# Mutating a nanobody against a ribonuclease P protein

The target is the protein component of ribonuclease P, a tRNA-processing enzyme, from Bifidobacterium adolescentis.

Target sequence: MERLKSHRDFVAVLKRRRRVSREDIVVHYLMHDDVVTGDTATVQGRRVGLAVSKAVGNAVTRNAVKRRFRVLARKYESLLPESCDIVLRAKPSAARADFLSLEQQMASCFEAVKRKTASRQ

Starting nanobody sequence: QVQLQESGGGLVQAGGSLRLSCAASGYKYIPLRMAWYRQAPGKEREFVAAIDVVGETEYADSVKGRFTISRDNAKNTVYLQMNSLKPEDTAVYYCAASKRITTDDYDYWGQGTQVTVSS

Here is the predicted structure of the unmutated complex.
């Protein structure tokens, strides 16, 4: 799974306004097949960006949440559609969630994205 | 309340096949690991097979090559295809589920389904 690196790629995912939400995590998603123009229309595979705002905590806290999100996203990436961009957003409560809870939520979110996009997208 | 409901058990001749199903309901999120255990009269419950949410499987040596575990994440259902059945496979088969992706300590158990293999 590759990282989303550019601001443009983040904006493209968020502008779709399609998401799955759980207690501490929001997953925004963009199917590459839904993109008509631009570089994203030709991307293959899965790309992930992290959105962890100051509302989550100080820099140490935010980096800890980002680290956990990266580990979990890599672990469960096969649950996602094969060709998509996602943005993983931490709710402020993610800083206080235990790892098992975040793990269950991540797997649940990714499976839900697959279900929602399996129809006539 | 999490509930596990097994089905598909019954009487079958040696060399025959059965397919067990276990549907999980009442989970807030999907189970990260599901497993089959079995218990014959007078014996301890023993591990048969497990599968995690990403499809990785584990089998007891006694059933490798004969049994296949699979799951449907959308339905929260696990299956056990049992081929080349032997009389020693006779047992009550239990479905188990866990919030953890790796474990030998399961959070939830079904009531079991009887499998009887006649010679």
């Amino acid at each position: 799974m590759e990282r989303l690196k550019s601001h443009r790629d983040f904006v493209a995912v968020l502008k779709r306004r399609r998401r799955v939400s759980r207690e501490d995590i929001v997953v925004h998603y963009l199917m590459h097949d839904d993109v008509v123009t631009g570089d994203t229309a030709t991307v293959q595979g899965r790309r992930v960006g992290l959105a962890v705002s100051k509302a989550v905590g100080n820099a140490v806290t935010r980096n800890a949440v980002k680290r956990r999100f990266r580990v979990l996203a890599r672990k469960y990436e096969s649950l996602l559609p094969e060709s998509c961009d996602i943005v993983l957003r931490a709710k402020p409560s993610a800083a206080r969630a235990d790892f098992l809870s975040l793990e269950q939520q991540m797997a649940s979110c990714f499976e839900a994205v697959k279900r929602k996009t399996a129809s006539r997208q | 309340q999490v509930q596990l409901q097994e089905s598909g058990g019954g009487l079958v001749q040696a060399g025959g096949s059965l397919r067990l199903s276990c549907a999980a309901s009442g989970y807030k999120y999907i189970p990260l690991r599901m497993a089959w255990y079995r218990q014959a009269p007078g014996k301890e419950r023993e591990f048969v097979a497990a599968i995690d949410v990403v499809g990785e499987t584990e089998y007891a040596d006694s059933v490798k090559g004969r049994f296949t575990i699979s799951r449907d994440n959308a339905k929260n259902t696990v299956y056990l295809q049992m081929n080349s059945l032997k009389p020693e496979d006779t047992a009550v088969y239990y479905c188990a589920a866990s919030k953890r992706i790796t474990t030998d300590d399961y959070d939830y158990w079904g009531q079991g389904t009887q499998v009887t293999v006649s010679s």

The site is mostly helical. One stretch of the target presents Lys75, Tyr76, Ser78 and Leu79, and another runs from Leu100 to Arg115. Arg22 on a strand and Glu23 in a loop complete the surface. Numbering is sequential along each chain and follows no antibody scheme.

In the starting binder's first recognition loop, CDR1, Lys28 forms a salt bridge with target Glu23, while Tyr29, Ile30 and Leu32 lie along the second helical stretch. Val53 and Val54 in CDR2 meet the first stretch, and Lys99, Arg100 and Ile101 in CDR3 span the two. Framework Asn73 touches target Glu111.

All structures and binding outcomes here are computed predictions, and none is measured in an experiment. Each trial mutates the best binder so far, called the reference, beginning with the starting nanobody.

## Trial 1: Tyr29Ser and Leu32Trp

Q: Does the variant with Tyr29Ser and Leu32Trp hold on to the target more tightly?

A: Seemingly not; its predicted grip loosens sharply. In the reference, Tyr29 rests against target Arg22, Gln105 and Ser108, and Leu32 against target Glu103 and Gln104. The variant cannot be placed reliably, so its contacts are unknown. Losing a broad ring at 29 or adding a bulky one at 32 could each spoil the fit. Neither is kept.

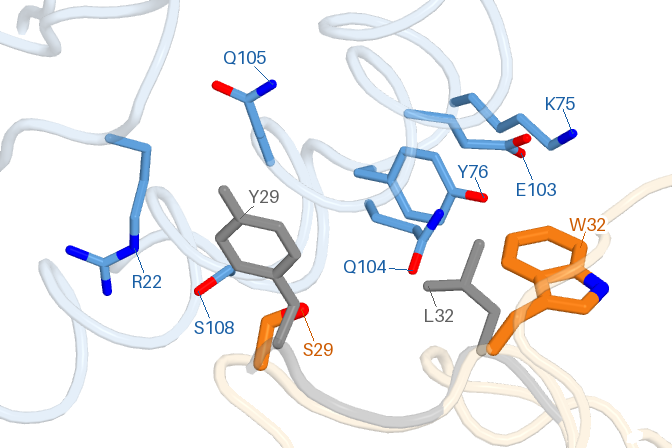
Tyr29Ser and Leu32Trp, overlaid on the reference pose near target Arg22, Glu103, Gln104 and Ser108, with old side chains gray, new ones orange and target residues blue. In every panel, a dashed line is a polar contact in that particular model; only those that persist from model to model count as bonds in the text.

## Trial 2: Leu32His and Val53Lys

Q: What do Leu32His and Val53Lys do to affinity for the target?

A: They greatly lower predicted affinity, and both are dropped. Leu32 lies against target Glu103 and Gln104, and Val53 against the hydrophobic target pair Tyr76 and Leu79. No dependable pose emerges for the variant. Burying polar or charged groups in place of hydrocarbon may be costly, though the two effects cannot be separated.

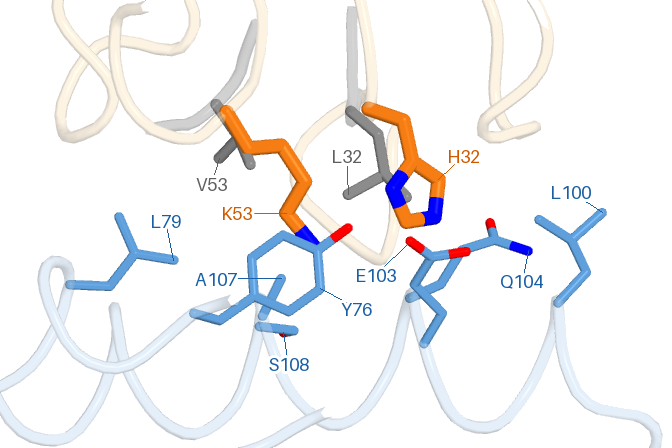
Leu32His and Val53Lys, overlaid on the reference pose near target Tyr76, Leu79, Glu103 and Gln104.

## Trial 3: Glu56Thr

Q: Is Glu56Thr harmful or helpful to the complex with the target?

A: Helpful, by a large predicted margin. Neither side chain at this CDR2 position keeps steady contact with the target, so local contacts do not explain the gain. Elsewhere, binder Tyr29 acquires a hydrogen bond to target Glu23. Removing a negative charge may indirectly change how the binder settles. This variant becomes the reference.

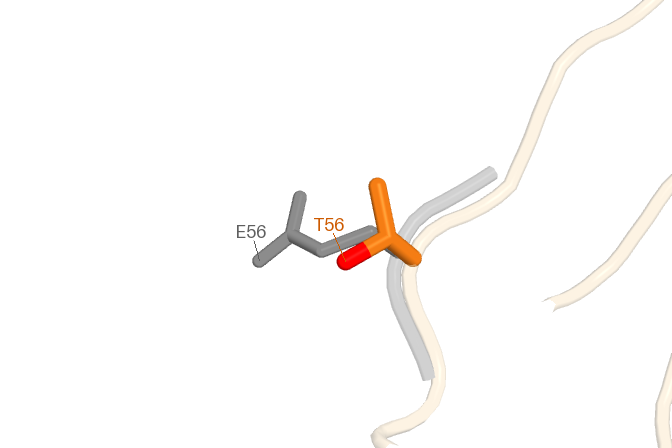
Glu56Thr, with no target residue near enough to be drawn.

## Trial 4: Arg100Gly and Ile101Leu

Q: Do Arg100Gly and Ile101Leu weaken the interaction between binder and target?

A: Yes, the modelled interaction is far weaker, and the reference stands. Binder Arg100 leans on target Leu100, and Ile101 on target Lys75 and Tyr76. The variant's position is uncertain. Glycine removes a side chain and may loosen CDR3, while leucine shifts a branch point, so either could be responsible.

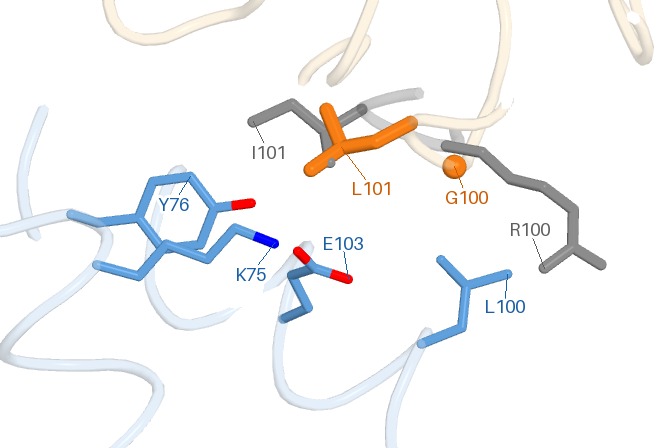
Arg100Gly and Ile101Leu beside target Lys75, Tyr76, Leu100 and Glu103.

## Trial 5: Ile101Glu

Q: True or false: with Ile101Glu, the binder no longer binds as well as the reference?

A: True; it is predicted to bind far less well. Glutamate still touches target Lys75 and adds a salt bridge to it, but loses isoleucine's contact with target Tyr76. The charge pair apparently cannot repay the lost hydrophobic packing on that ring. Ile101 stays.

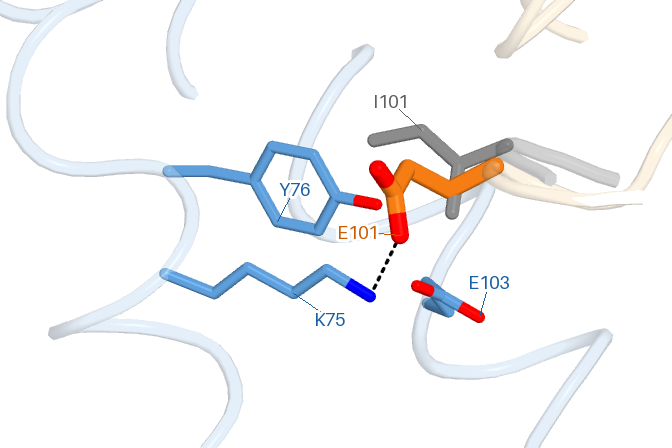
Ile101Glu beside target Lys75, Tyr76 and Glu103.

## Trial 6: Tyr29Trp and Lys99Arg

Q: Does the variant with Tyr29Trp and Lys99Arg grip the target more tightly?

A: Seemingly not; its computed hold is much looser. Tyr29 in the current reference touches target Arg22, Gln104, Gln105 and Ser108. Tryptophan keeps these contacts but lacks the hydrogen bond to target Glu23. At 99, arginine keeps lysine's contact with target Gln104 but loses target Leu100. Either loss may matter, and neither mutation is carried forward.

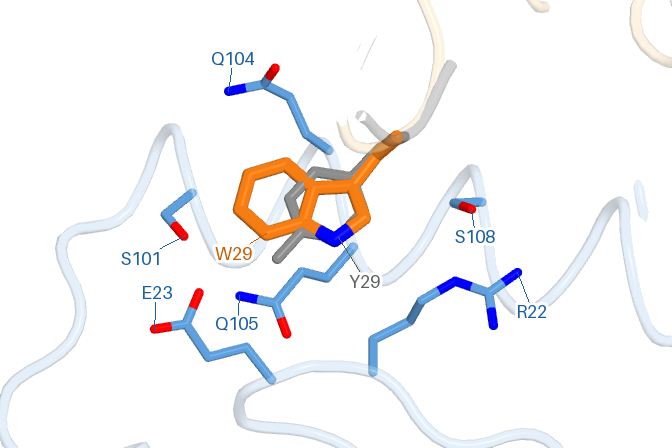
Tyr29Trp among target Arg22, Glu23, Gln104, Gln105 and Ser108.

## Trial 7: Arg100Asn

Q: What does Arg100Asn do to affinity for the target?

A: It lowers predicted affinity steeply, so Arg100 stays. Arginine's long chain can offer a nonpolar surface to target Leu100. Asparagine may be too short and polar to do the same, although there is no trustworthy pose to confirm this.

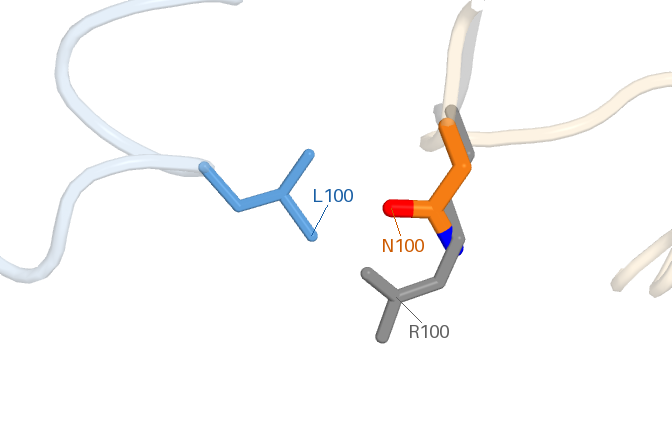
Binder Arg100Asn beside target Leu100.

## Trial 8: Val53Met

Q: Is Val53Met harmful or helpful to the complex?

A: Very harmful in the prediction, and it is discarded. Val53 sits against target Tyr76 and Leu79, whereas the methionine variant finds no convincing placement. Both side chains are hydrophobic, which suggests that valine's compact shape matters as well.

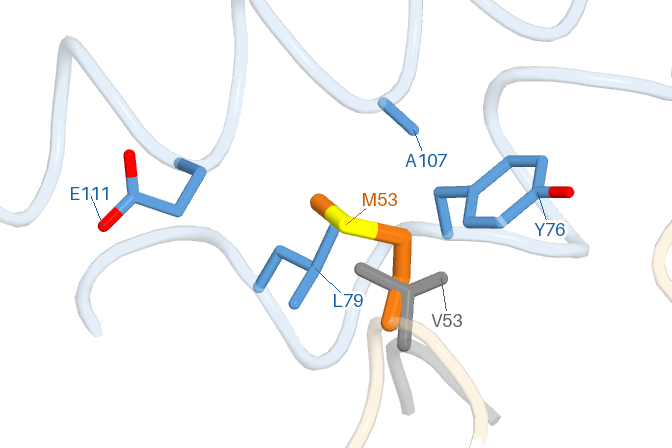
Val53Met near target Tyr76, Leu79, Ala107 and Glu111.

## Trial 9: Tyr29Thr

Q: Does Tyr29Thr weaken the interaction with the target?

A: Yes, it is predicted to weaken it severely, and Tyr29 is retained. The variant's contacts cannot be read with confidence. Threonine has a hydroxyl, but is probably too short to reach target Glu23 or to cover the target surface from Arg22 to Ser108 as tyrosine does.

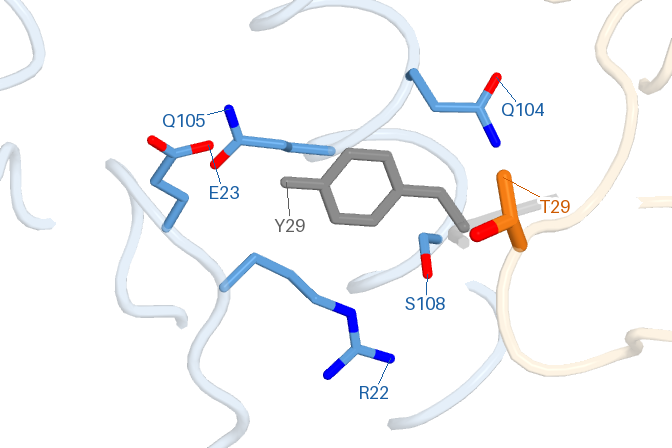
Tyr29Thr among target Arg22, Glu23, Gln104, Gln105 and Ser108.

## Trial 10: Tyr29Gly

Q: True or false: with Tyr29Gly, the binder no longer binds as well as the reference?

A: True; expected binding is much poorer. Glycine removes both the packing ring and the hydroxyl available to target Glu23, and no reliable pose results. Extra flexibility in CDR1 may add to the cost. The reference is unchanged.

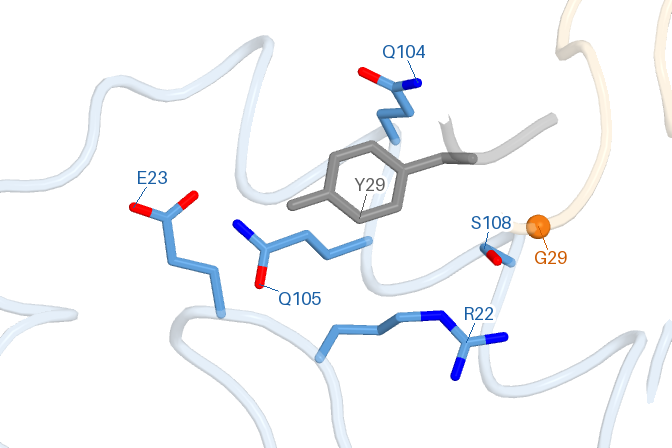
Tyr29Gly with target Arg22, Glu23, Gln104, Gln105 and Ser108.

## Trial 11: Leu32Thr and Lys99Gly

Q: Does the variant with Leu32Thr and Lys99Gly hold the target more tightly?

A: Seemingly not; the modelled grip is far looser, and both are set aside. Leu32 meets target Glu103 and Gln104, while Lys99 meets target Leu100 and Gln104. The new arrangement is uncertain, but shortening both side chains plausibly strips packing from this part of the helix. Their separate contributions are unknown.

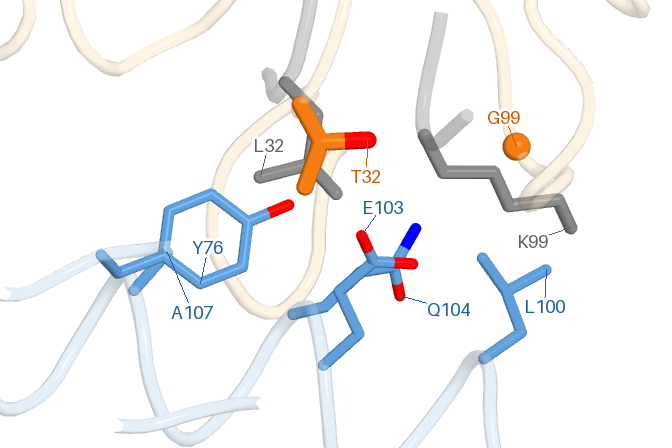
Leu32Thr and Lys99Gly near target Leu100, Glu103 and Gln104.

## Trial 12: Val54Leu and Thr56Asn

Q: What do Val54Leu and Thr56Asn do to affinity for the target?

A: They raise predicted affinity. Leu54 lies against target Tyr76 and Leu79, just as valine does, and position 56 still has no lasting target contact. The larger leucine may cover the hydrophobic patch more fully, but an indirect effect of asparagine is also possible. Both pass into the new reference.

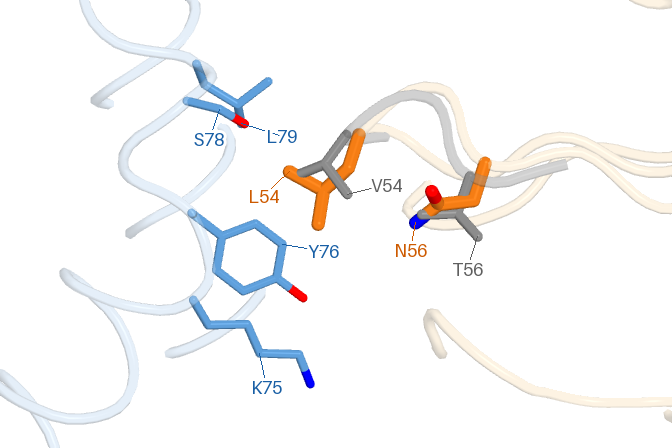
Val54Leu and Thr56Asn, shown with target Lys75, Tyr76, Ser78 and Leu79.

## Trial 13: Tyr29Val

Q: Is Tyr29Val harmful or helpful to the complex?

A: Harmful, with a large computed loss, so it is not kept. Valine still touches target Gln104, Gln105 and Ser108, but gives up target Arg22 and the hydrogen bond to Glu23. Elsewhere, binder Lys28 loses its salt bridge to target Glu23, Asn73 its hydrogen bond to target Glu111, and Ile101 its contact with target Lys75. Tyrosine therefore seems to help seat the whole binder.

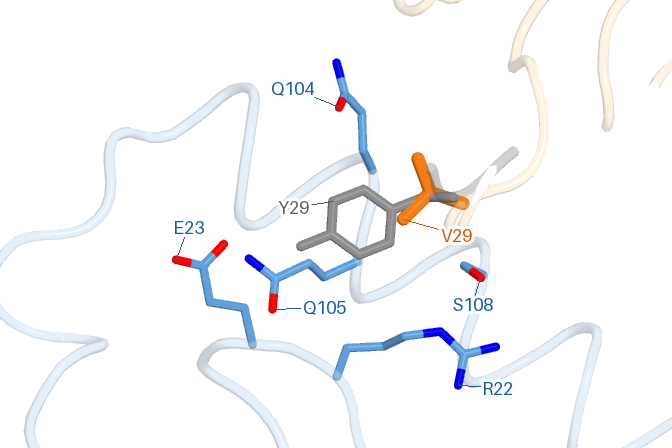
Tyr29Val among target Arg22, Glu23, Gln104, Gln105 and Ser108.

## Trial 14: Tyr29Ile and Val53Trp

Q: Do Tyr29Ile and Val53Trp weaken the interaction with the target?

A: Yes, the predicted interaction is much weaker, and the reference stands. Isoleucine cannot reproduce tyrosine's hydrogen bond to target Glu23, and tryptophan may crowd target Tyr76 and Leu79 where valine fits. With paired mutations and no dependable pose, both explanations are tentative.

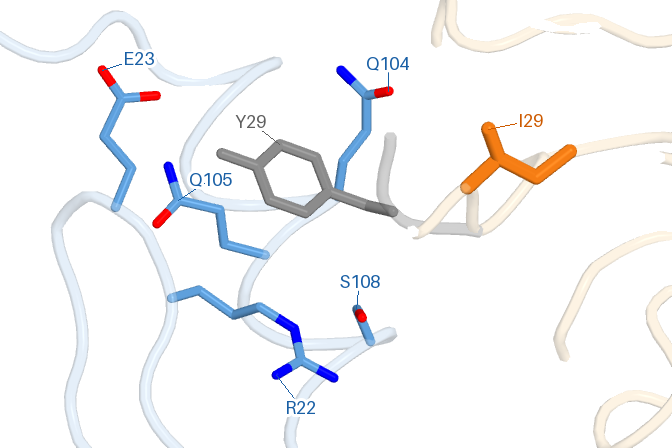
Tyr29Ile, overlaid on the reference pose near target Arg22, Glu23, Gln104, Gln105 and Ser108.

## Trial 15: Tyr29Thr and Ile101Met

Q: True or false: with Tyr29Thr and Ile101Met, the binder no longer matches the reference?

A: True; its modelled binding is far worse. Thr29 retains target Gln104 and Ser108 but loses Arg22, Gln105 and the Glu23 hydrogen bond. Met101 retains target Tyr76 but loses Lys75. Binder Lys28 also parts from target Glu23, and Asn73 from target Glu111. Tyr29Thr alone is damaging in trial 9, so methionine's share is unclear. Neither is kept.

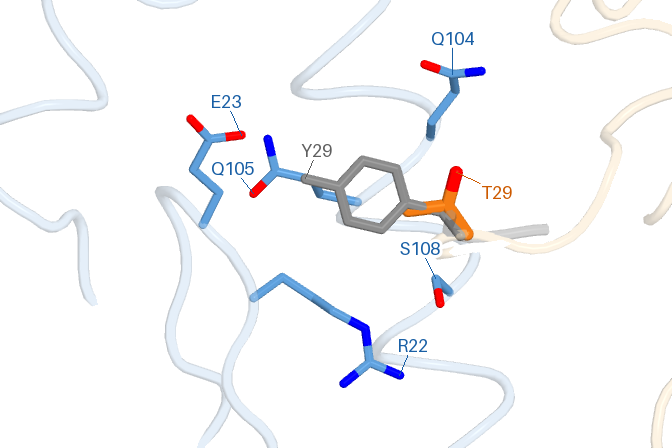
Tyr29Thr with target Arg22, Glu23, Gln104, Gln105 and Ser108.

## Trial 16: Val53Leu and Leu54Asn

Q: Does the variant with Val53Leu and Leu54Asn hold on more tightly?

A: Seemingly not; its predicted grip slackens greatly, and both are rejected. Leu53 keeps target Leu79 but trades Tyr76 for Ala107. Asn54 exchanges packing against target Tyr76 and Leu79 for a hydrogen bond to Ser78. Binder Tyr29 also loses target Gln104, Ile30 loses target Ala107, and Asn73 loses its hydrogen bond to target Glu111. The new polar contact apparently cannot offset CDR2's departure from target Tyr76.

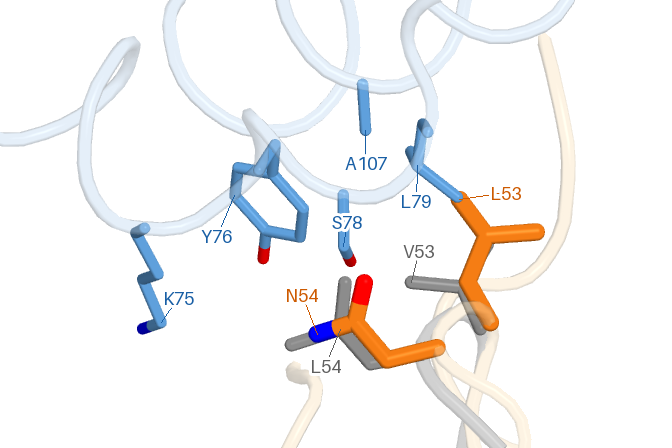
Val53Leu and Leu54Asn near target Tyr76, Ser78, Leu79 and Ala107.

## The resulting design: Val54Leu and Glu56Asn

The best design overall comes from trial 12 and is predicted to bind far better than the start. It carries Val54Leu and Glu56Asn, the latter reached by way of threonine.

Final sequence: QVQLQESGGGLVQAGGSLRLSCAASGYKYIPLRMAWYRQAPGKEREFVAAIDVLGNTEYADSVKGRFTISRDNAKNTVYLQMNSLKPEDTAVYYCAASKRITTDDYDYWGQGTQVTVSS

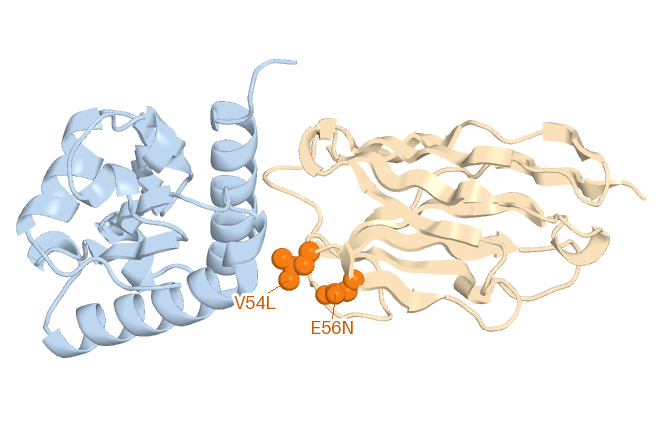
The whole final complex, with the target pale blue, the binder pale orange, and the Val54Leu and Glu56Asn side chains as orange spheres.

## What this target wants from a binder

The predictions favor tyrosine at binder position 29, where it packs against target Arg22, Gln104, Gln105 and Ser108 and hydrogen bonds to Glu23. Around it, the favored design keeps Lys28 paired with target Glu23, Ile30 against target Ala107, Ser108 and Glu111, and Asn73 bonded to target Glu111, although these binder positions are never varied.

On the target's Tyr76 and Leu79 patch, the predictions favor a compact valine at binder 53 and a hydrophobic residue such as leucine at 54. At 56, which makes no steady contact, they prefer a neutral polar residue to glutamate. In CDR3, they favor a long arginine at 100 against target Leu100 and a hydrophobic isoleucine at 101 against target Lys75 and Tyr76. Binder Leu32 and Lys99 also appear worth keeping, on the weaker evidence of paired mutations.

The predictions argue against shrinking binder Tyr29 or Arg100, enlarging Val53, and giving up hydrophobic packing on target Tyr76 in exchange for a salt bridge or hydrogen bond.